Scientist: The target is a HEAT repeat domain-containing protein from Microcoleaceae: SHSYVRSSAADALGKIGDEKAIPGLLKLLEDSHSYVRSSAADALGKIGDEKAIPGLLKLLEGLDYYVRSSAADALGKIGDVKAIPGLLKLVEDSDSGVRWSAADALGNIAKHHTEKVALHLPELLNLIPSTSGKEVHRAILAIQAACKYYNYEIRQLSLTPESSKTNNSAGQTINIEKVGNLNTGTVNVKGDQVGTQQNIHPKN

The starting nanobody, numbered sequentially along its chain, is: QVQLVESGGGLVQAGGSLRLSCAASGFTSPIYAMAWYRQAPGKEREWVAAIYFRREKIKYADSVKGRFTISRDNAKNTVYLQMNSLKPEDTAVYYCYVYSENHYWGQGTQVTVSA

A model of the two together, with the target as the first chain:
């Protein structure tokens, strides 16, 4: 059939990896058949050129979850920070395979853009209670691994609401900073700064 | 008529192995991919592993990587999931999935891993 021929051509062009195929593959991202779109996305990811990013980002919002997964995988292979907002939306996808692909893609981007991806850790942590997927946790672990590899250190962030003050000393904070001489493998808790203030003039 | 026949589930002790099979028949369009999903009681269905037929691409969820192996027999349109080093957390109904012109789901096979 026509769709089988088109998907086979996309697969072959991806194996060749020639950037001259990019314009044709971009057209196939809009093909009526989901498998053709998936094959085109995979091929563009193999080529790895940032020209594919706008078309692949469109696919992240499509109805077919295998197409969304393929687009996420391709964006991760390209590794450009432009994909981060779209991939962050996909960590809440209804399909666990799509969530997995989005988390994996974010981890891949973090390998070379660690700080830009890690800045989203507080947002990801806030999603854990609202999602049931291991994929949010996996995204956090992938970012942590990238941070460790590039000498960034992550501290847990507090998820306690600001208005809560009862025994919130157990709250946790995650910060992203490049590790120099600092070894802070412990959880940072927002302490009472009044207690350390030299305003200890009790008469005052 | 499209049929997905799953087999190989059962009860096994932690550390044991099981091999699941999914035989696909009745497809008039090419099968592009087959996958396994699983659903534990009270949880959402989650992806486990996938194999793409023409692209020869295999993917695993992190929770099973290194322990599970997906493979296929092209002559029979059959996909296998070899599950080694099973943990109680692997207890679930395992569903075969086929990606062709449409999305097709099997009825599932129970895997129970006792401590």
């Amino acid at each position: 059939s026509h769709s089988y021929v088109r998907s086979s051509a996309a697969d072959a062009l991806g194996k060749i990896g020639d950037e001259k195929a990019i314009p044709g593959l971009l057209k196939l991202l809009e093909d009526s058949h989901s498998y053709v779109r998936s094959s085109a996305a995979d091929a563009l990811g193999k080529i790895g050129d940032e020209k594919a990013i706008p078309g692949l980002l469109k696919l992240l919002e499509g109805l077919d979850y295998y197409v969304r997964s393929s687009a996420a995988d391709a964006l991760g292979k390209i590794g450009d920070v432009k994909a981060i907002p779209g991939l962050l939306k996909l960590v809440e996808d209804s399909d666990s395979g799509v969530r997995w692909s989005a988390a994996d893609a974010l981890g891949n981007i973090a390998k070379h853009h660690t700080e830009k991806v890690a800045l989203h850790l507080p947002e990801l942590l806030n999603l854990i209670p609202s999602t049931s997927g291991k994929e949010v946790h996996r995204a956090i672990l992938a970012i942590q691994a990238a941070c460790k590899y590039y000498n960034y250190e992550i501290r847990q962030l507090s998820l306690t609401p600001e208005s809560s003050k009862t025994n919130n000393s157990a709250g946790q904070t995650i910060n992203i900073e490049k590790v120099g001489n600092l070894n802070t493998g412990t959880v940072n808790v927002k302490g009472d700064q009044v207690g350390t203030q030299q305003n200890i003039h009790p008469k005052n | 008529q499209v049929q997905l026949v799953e087999s190989g589930g059962g009860l096994v002790q932690a550390g044991g192995s099981l091999r699941l099979s999914c035989a696909a028949s009745g497809f008039t369009s090419p099968i592009y991919a087959m996958a396994w999903y699983r659903q534990a009681p009270g949880k959402e269905r989650e992806w486990v592993a996938a194999i793409y037929f023409r692209r020869e691409k295999i993917k695993y969820a992190d929770s099973v990587k290194g322990r599970f192996t997906i493979s296929r027999d092209n002559a029979k349109n059959t996909v296998y999931l070899q599950m080694n080093s099973l943990k109680p957390e692997d207890t679930a109904v395992y569903y075969c999935y086929v990606y062709s012109e449409n999305h097709y789901w099997g009825q599932g096979t129970q895997v129970t891993v006792s401590a």

Colleague: Every structure here, and every gain or loss in binding, is computed rather than measured.

Scientist: How does changing binder tyrosine 32 to arginine affect the bound state?

Colleague: It is predicted to be stabilised, making this design the current lead. In CDR1, Tyr32 rests against target Tyr35. Arginine keeps that contact, adding a hydrogen bond to target Ser7 and a salt bridge to Asp11. Its positive charge probably suits this acidic patch.

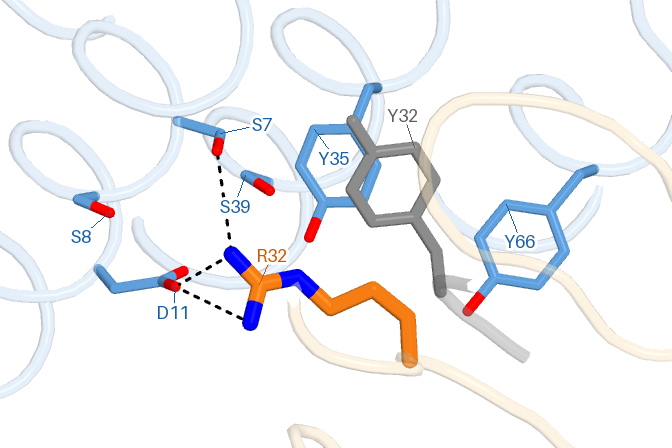
Tyrosine 32 to arginine near target Ser7, Asp11 and Tyr35, with the old side chain gray, the new one orange and target residues blue. Dashes in these pictures mark polar contacts in a single prediction; the discussion ignores those that don't recur across predictions.

Scientist: Would it bind better or worse with arginine 55 to leucine, tyrosine 99 to phenylalanine and histidine 103 to asparagine?

Colleague: Better, by prediction, so all three join the current lead. In CDR2, Leu55 lies against target Asp42, giving up a salt bridge that binder Arg32 now makes. In CDR3, Phe99 loses tyrosine's hydrogen bonds but stays against target Tyr35 and Tyr66, while Asn103 preserves the hydrogen bond to target Asp64. No single change can take the credit.

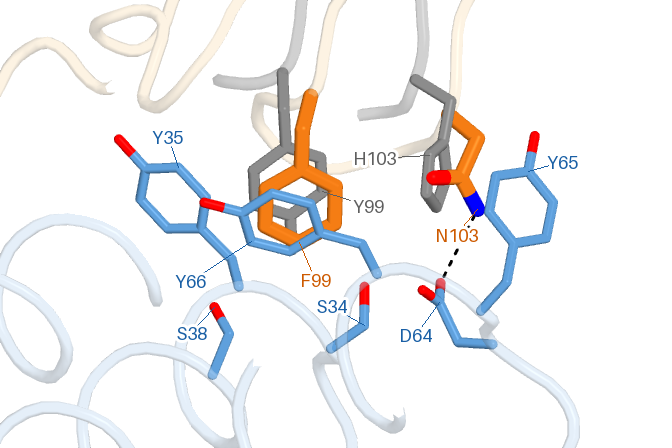
Tyrosine 99 to phenylalanine and histidine 103 to asparagine, near target Tyr35, Asp64 and Tyr66.

Scientist: Judge alanine 33 to histidine: does binding drop?

Colleague: Yes, predicted binding drops sharply. Both side chains touch target Tyr66, but binder Trp105 loses its hydrogen bond to target Tyr65. The ring may be too bulky here.

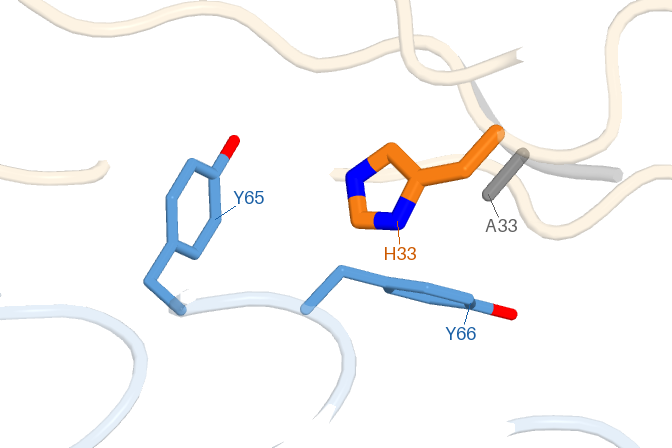
Alanine 33 to histidine, near target Tyr65 and Tyr66.

Scientist: What do proline 30 to phenylalanine, arginine 32 to histidine and leucine 55 to lysine do to the bound state?

Colleague: They greatly destabilise the modelled complex. The binder shifts, and although Phe30 still meets target Tyr4 and Lys55 pairs with target Asp11, His32 lacks both of arginine's salt bridges. That loss is a plausible cause, though it isn't isolated.

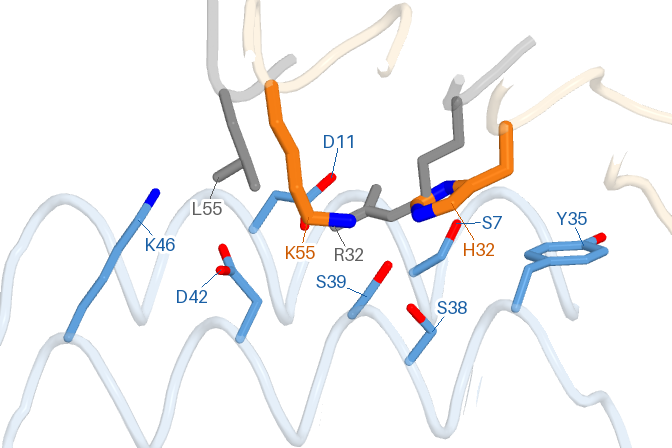
Arginine 32 to histidine and leucine 55 to lysine, near target Asp11, Tyr35 and Asp42.

Scientist: Does the nanobody bind better or worse after alanine 33 to leucine?

Colleague: Much worse, the prediction says. Leucine still touches target Tyr66, but neighbouring binder Arg32 loses its salt bridge to target Asp42. As with histidine, extra bulk seems to disturb surrounding contacts.

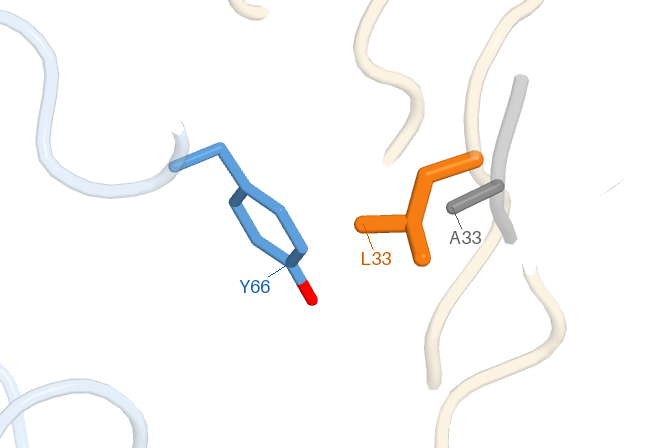
Alanine 33 to leucine, near target Tyr66.

Scientist: Does binding fall with asparagine 103 to aspartate?

Colleague: Yes, it is expected to fall steeply. Asn103 hydrogen-bonds to target Asp64, so aspartate could bring two negative charges together. That is only an inference, since this design cannot be placed reliably on the target.

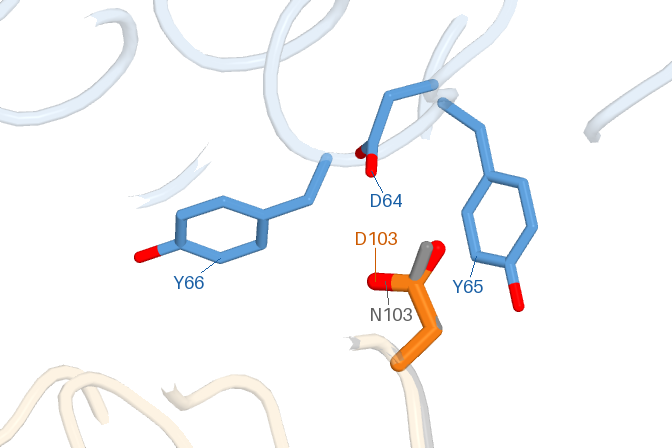
Asparagine 103 to aspartate, laid onto the earlier design's pose near target Asp64.

Scientist: How would you characterise the impact of tyrosine 52 to histidine?

Colleague: The computed complex is less stable. Tyr52 in CDR2 leans on target Tyr66, whereas histidine only grazes it and target Asp42. The smaller ring probably fills this space less well.

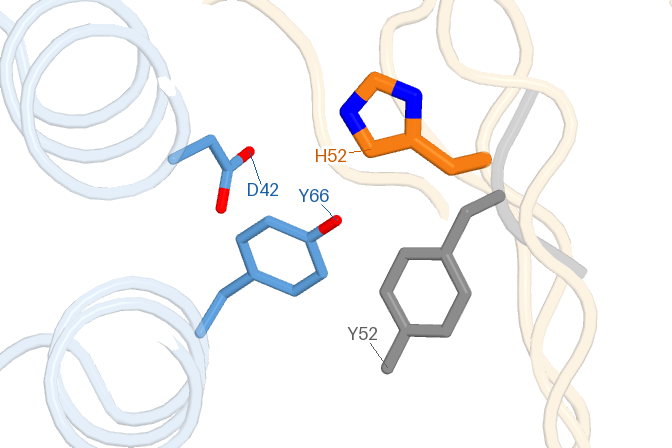
Tyrosine 52 to histidine, near target Asp42 and Tyr66.

Scientist: Better or worse with proline 30 to leucine, leucine 55 to isoleucine and tyrosine 97 to phenylalanine?

Colleague: Worse, as modelled. Leu30 still touches target Tyr4 but loses the backbone hydrogen bond to Tyr35. Ile55 adds contact with target Lys46, and the ring at binder position 97 trades target Tyr65 for Tyr66. Their effects can't be separated.

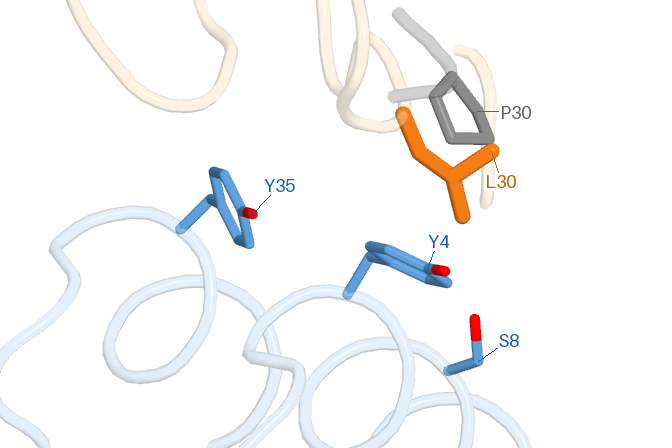
Proline 30 to leucine, near target Tyr4 and Tyr35.

Scientist: Take glutamate 101 to tryptophan: does binding weaken?

Colleague: Yes, it is predicted to weaken. Glu101 in CDR3 hydrogen-bonds to target Ser3 and touches Tyr35. Tryptophan touches both and hydrogen-bonds to target His33 instead. These contacts don't readily explain the decline.

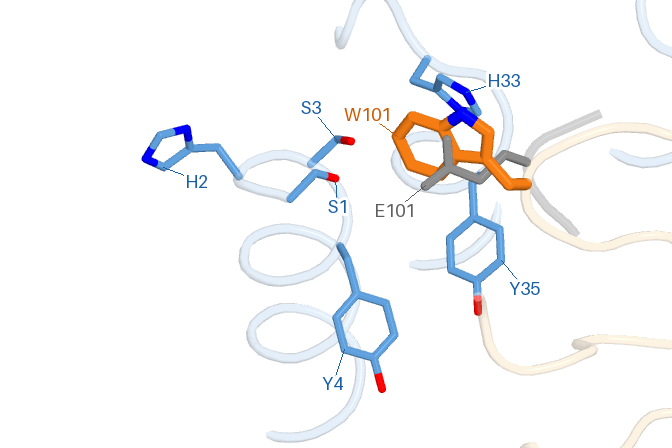
Glutamate 101 to tryptophan, near target Ser3, His33 and Tyr35.

Scientist: How does the bound state respond to leucine 55 to proline, phenylalanine 99 to isoleucine and serine 100 to aspartate?

Colleague: It is computed to be far less stable, with no trustworthy arrangement to inspect. In the current lead, Leu55 touches target Asp42, Phe99 nestles among target Ser34, Tyr35, Ser38 and Tyr66, and binder Ser100 hardly reaches the target. Losing the aromatic ring, constraining CDR2 or adding negative charge could each hurt.

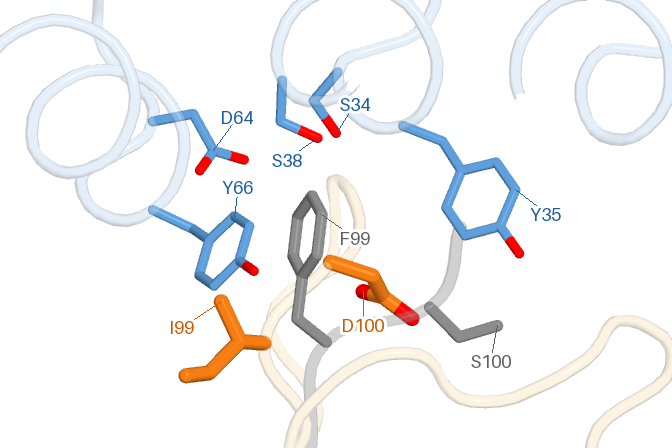
Phenylalanine 99 to isoleucine and serine 100 to aspartate, laid onto the earlier design's pose near target Tyr35 and Tyr66.

Scientist: Would the binder bind better or worse after arginine 32 to tyrosine?

Colleague: Far worse, by prediction. Tyrosine keeps contact with target Tyr35 but forfeits the salt bridges to Asp11 and Asp42 and the hydrogen bond to Ser39, and the binder shifts. Ring packing apparently can't replace that polar network.

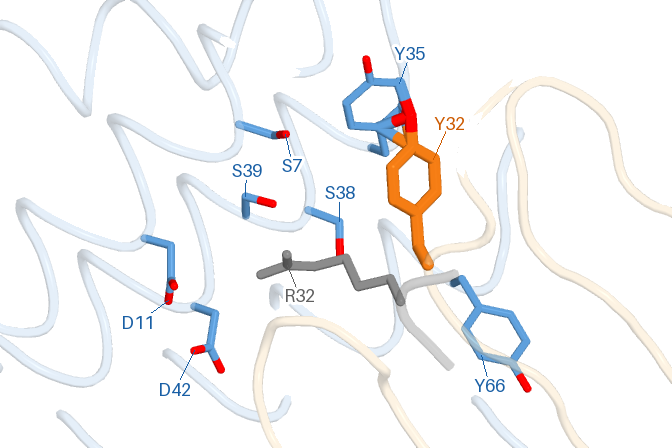
Arginine 32 to tyrosine, near target Asp11, Tyr35, Ser39 and Asp42.

Scientist: Does tyrosine 97 to methionine reduce binding?

Colleague: Yes, expected binding is greatly reduced. This CDR3 position still meets target Tyr65, but binder Arg32 loses its packing against target Ser39 and its salt bridge to Asp42. A rigid ring may seat the binder better than a flexible chain.

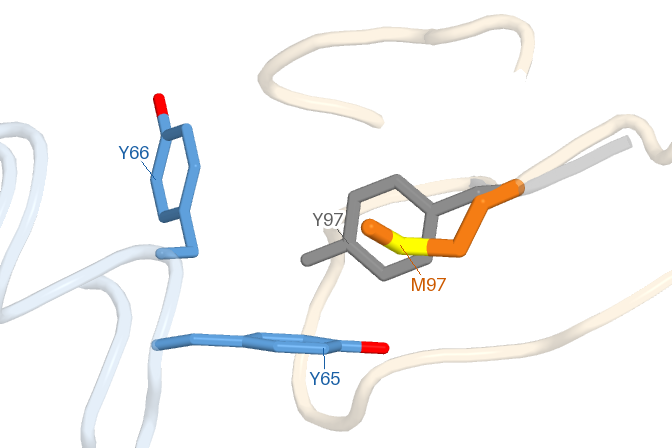
Tyrosine 97 to methionine, near target Tyr65 and Tyr66.

Scientist: What is the impact of arginine 32 to lysine, arginine 54 to phenylalanine and lysine 59 to valine?

Colleague: The bound state is predicted to be strongly destabilised. All three original residues form salt bridges: Arg32 with target Asp11 and Asp42, Arg54 with target Asp11, and Lys59 with target Asp73. Removing two positive charges from this acidic interface may be costly, but the new geometry is too uncertain to tell.

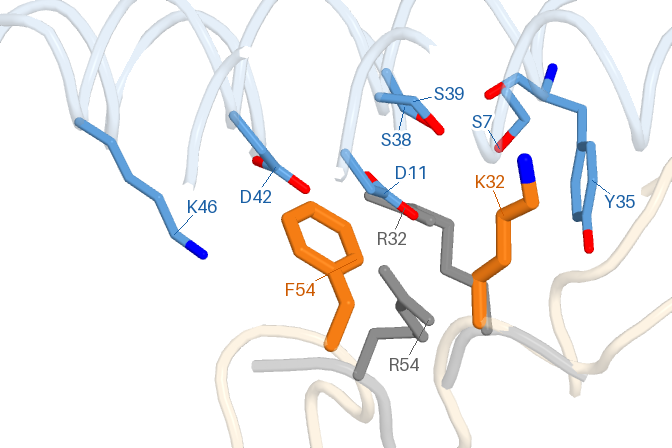
Arginine 32 to lysine and arginine 54 to phenylalanine, laid onto the earlier design's pose near target Asp11 and Asp42.

Scientist: Would it bind better or worse after asparagine 103 to serine?

Colleague: Much worse, as computed. Serine retains the hydrogen bond to target Asp64, so the local contact doesn't explain it. The cost may be indirect, as binder Pro30 and Glu101 lose hydrogen bonds to target Tyr35 and Ser3, respectively.

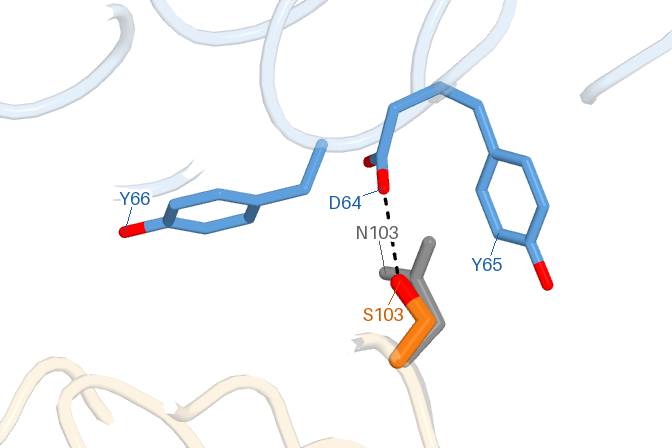
Asparagine 103 to serine, near target Asp64, Tyr65 and Tyr66.

Scientist: Judge serine 29 to leucine: does binding drop?

Colleague: No, predicted binding climbs, and this becomes the current lead. Ser29 in CDR1 only brushes target Tyr4 and Tyr35, while leucine settles against both. That hydrophobic contact seems to outweigh binder Glu101 losing its contacts with target Ser3 and Tyr35.

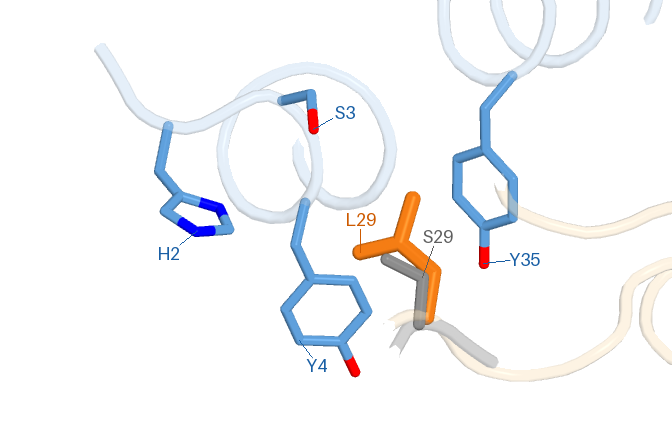
Serine 29 to leucine near target Tyr4 and Tyr35, with the old binder laid onto the new pose.

Scientist: With Leu29 in place, how does arginine 32 to tyrosine affect the bound state?

Colleague: The modelled complex is again heavily destabilised. Tyr32 touches target Tyr35 and Tyr66, but the salt bridges disappear, and binder Leu29 loses its packing against target Tyr4 and Tyr35. Arginine may help position the whole loop.

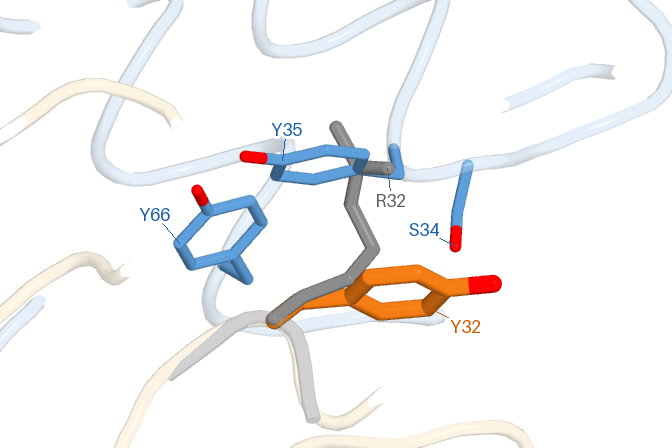
Arginine 32 to tyrosine near target Tyr35 and Tyr66, with the old binder laid onto the new pose.

Scientist: Better or worse with arginine 32 to isoleucine?

Colleague: Far worse, according to the prediction. Isoleucine merely skims target Tyr66. Short and uncharged, it offers nothing to replace arginine's bonds to target Asp11, Asp42 and Ser39.

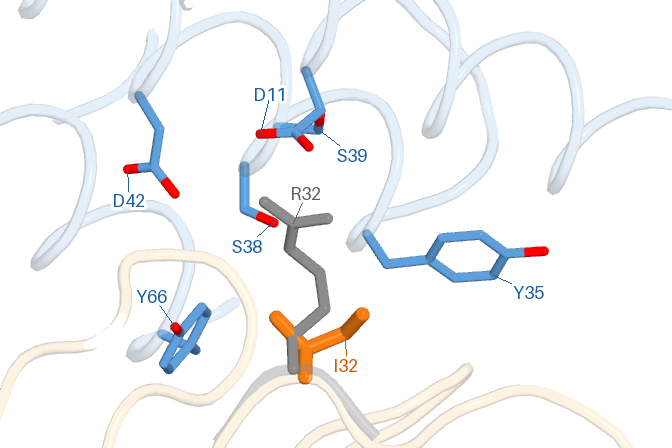
Arginine 32 to isoleucine, near target Asp11, Ser39, Asp42 and Tyr66.

Scientist: Which design is best overall?

Colleague: The one combining serine 29 to leucine, tyrosine 32 to arginine, arginine 55 to leucine, tyrosine 99 to phenylalanine and histidine 103 to asparagine. It is predicted to bind far better than the starting nanobody, with a confidently modelled interface: QVQLVESGGGLVQAGGSLRLSCAASGFTLPIRAMAWYRQAPGKEREWVAAIYFRLEKIKYADSVKGRFTISRDNAKNTVYLQMNSLKPEDTAVYYCYVFSENNYWGQGTQVTVSA

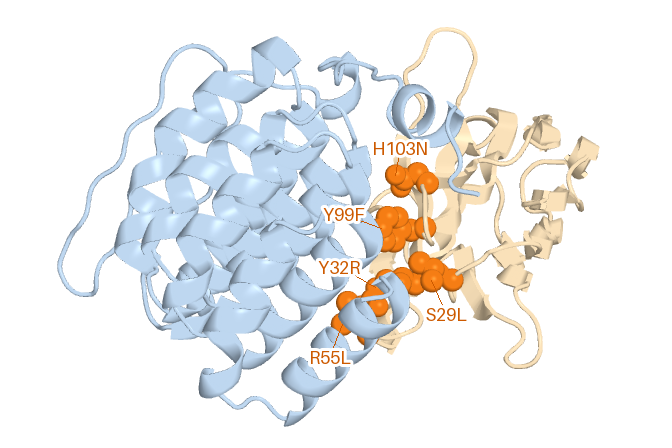
The final complex, with the target pale blue, the binder pale orange and side chains that differ from the start as orange spheres.

Scientist: So what does this target want from a binder?

Colleague: The predictions favour arginine at binder position 32, bridging target Asp11 and Asp42. They also favour close packing on the target's tyrosines: binder Leu29 and Pro30 at target Tyr4 and Tyr35, a small Ala33 beside target Tyr66, and aromatic Tyr52, Tyr97 and Phe99 around that same ring. Asparagine is preferred at 103, facing target Asp64. Binder Leu55 and Phe99 are supported only as part of a group.

The binder's Trp47 rests on target Trp100, and its Glu44, Glu46, Lys59 and Asp62 form salt bridges, but none of these is changed alone. The predictions argue against replacing Arg32, adding bulk at 33, or using histidine at 52, methionine at 97, tryptophan at 101, or aspartate or serine at 103.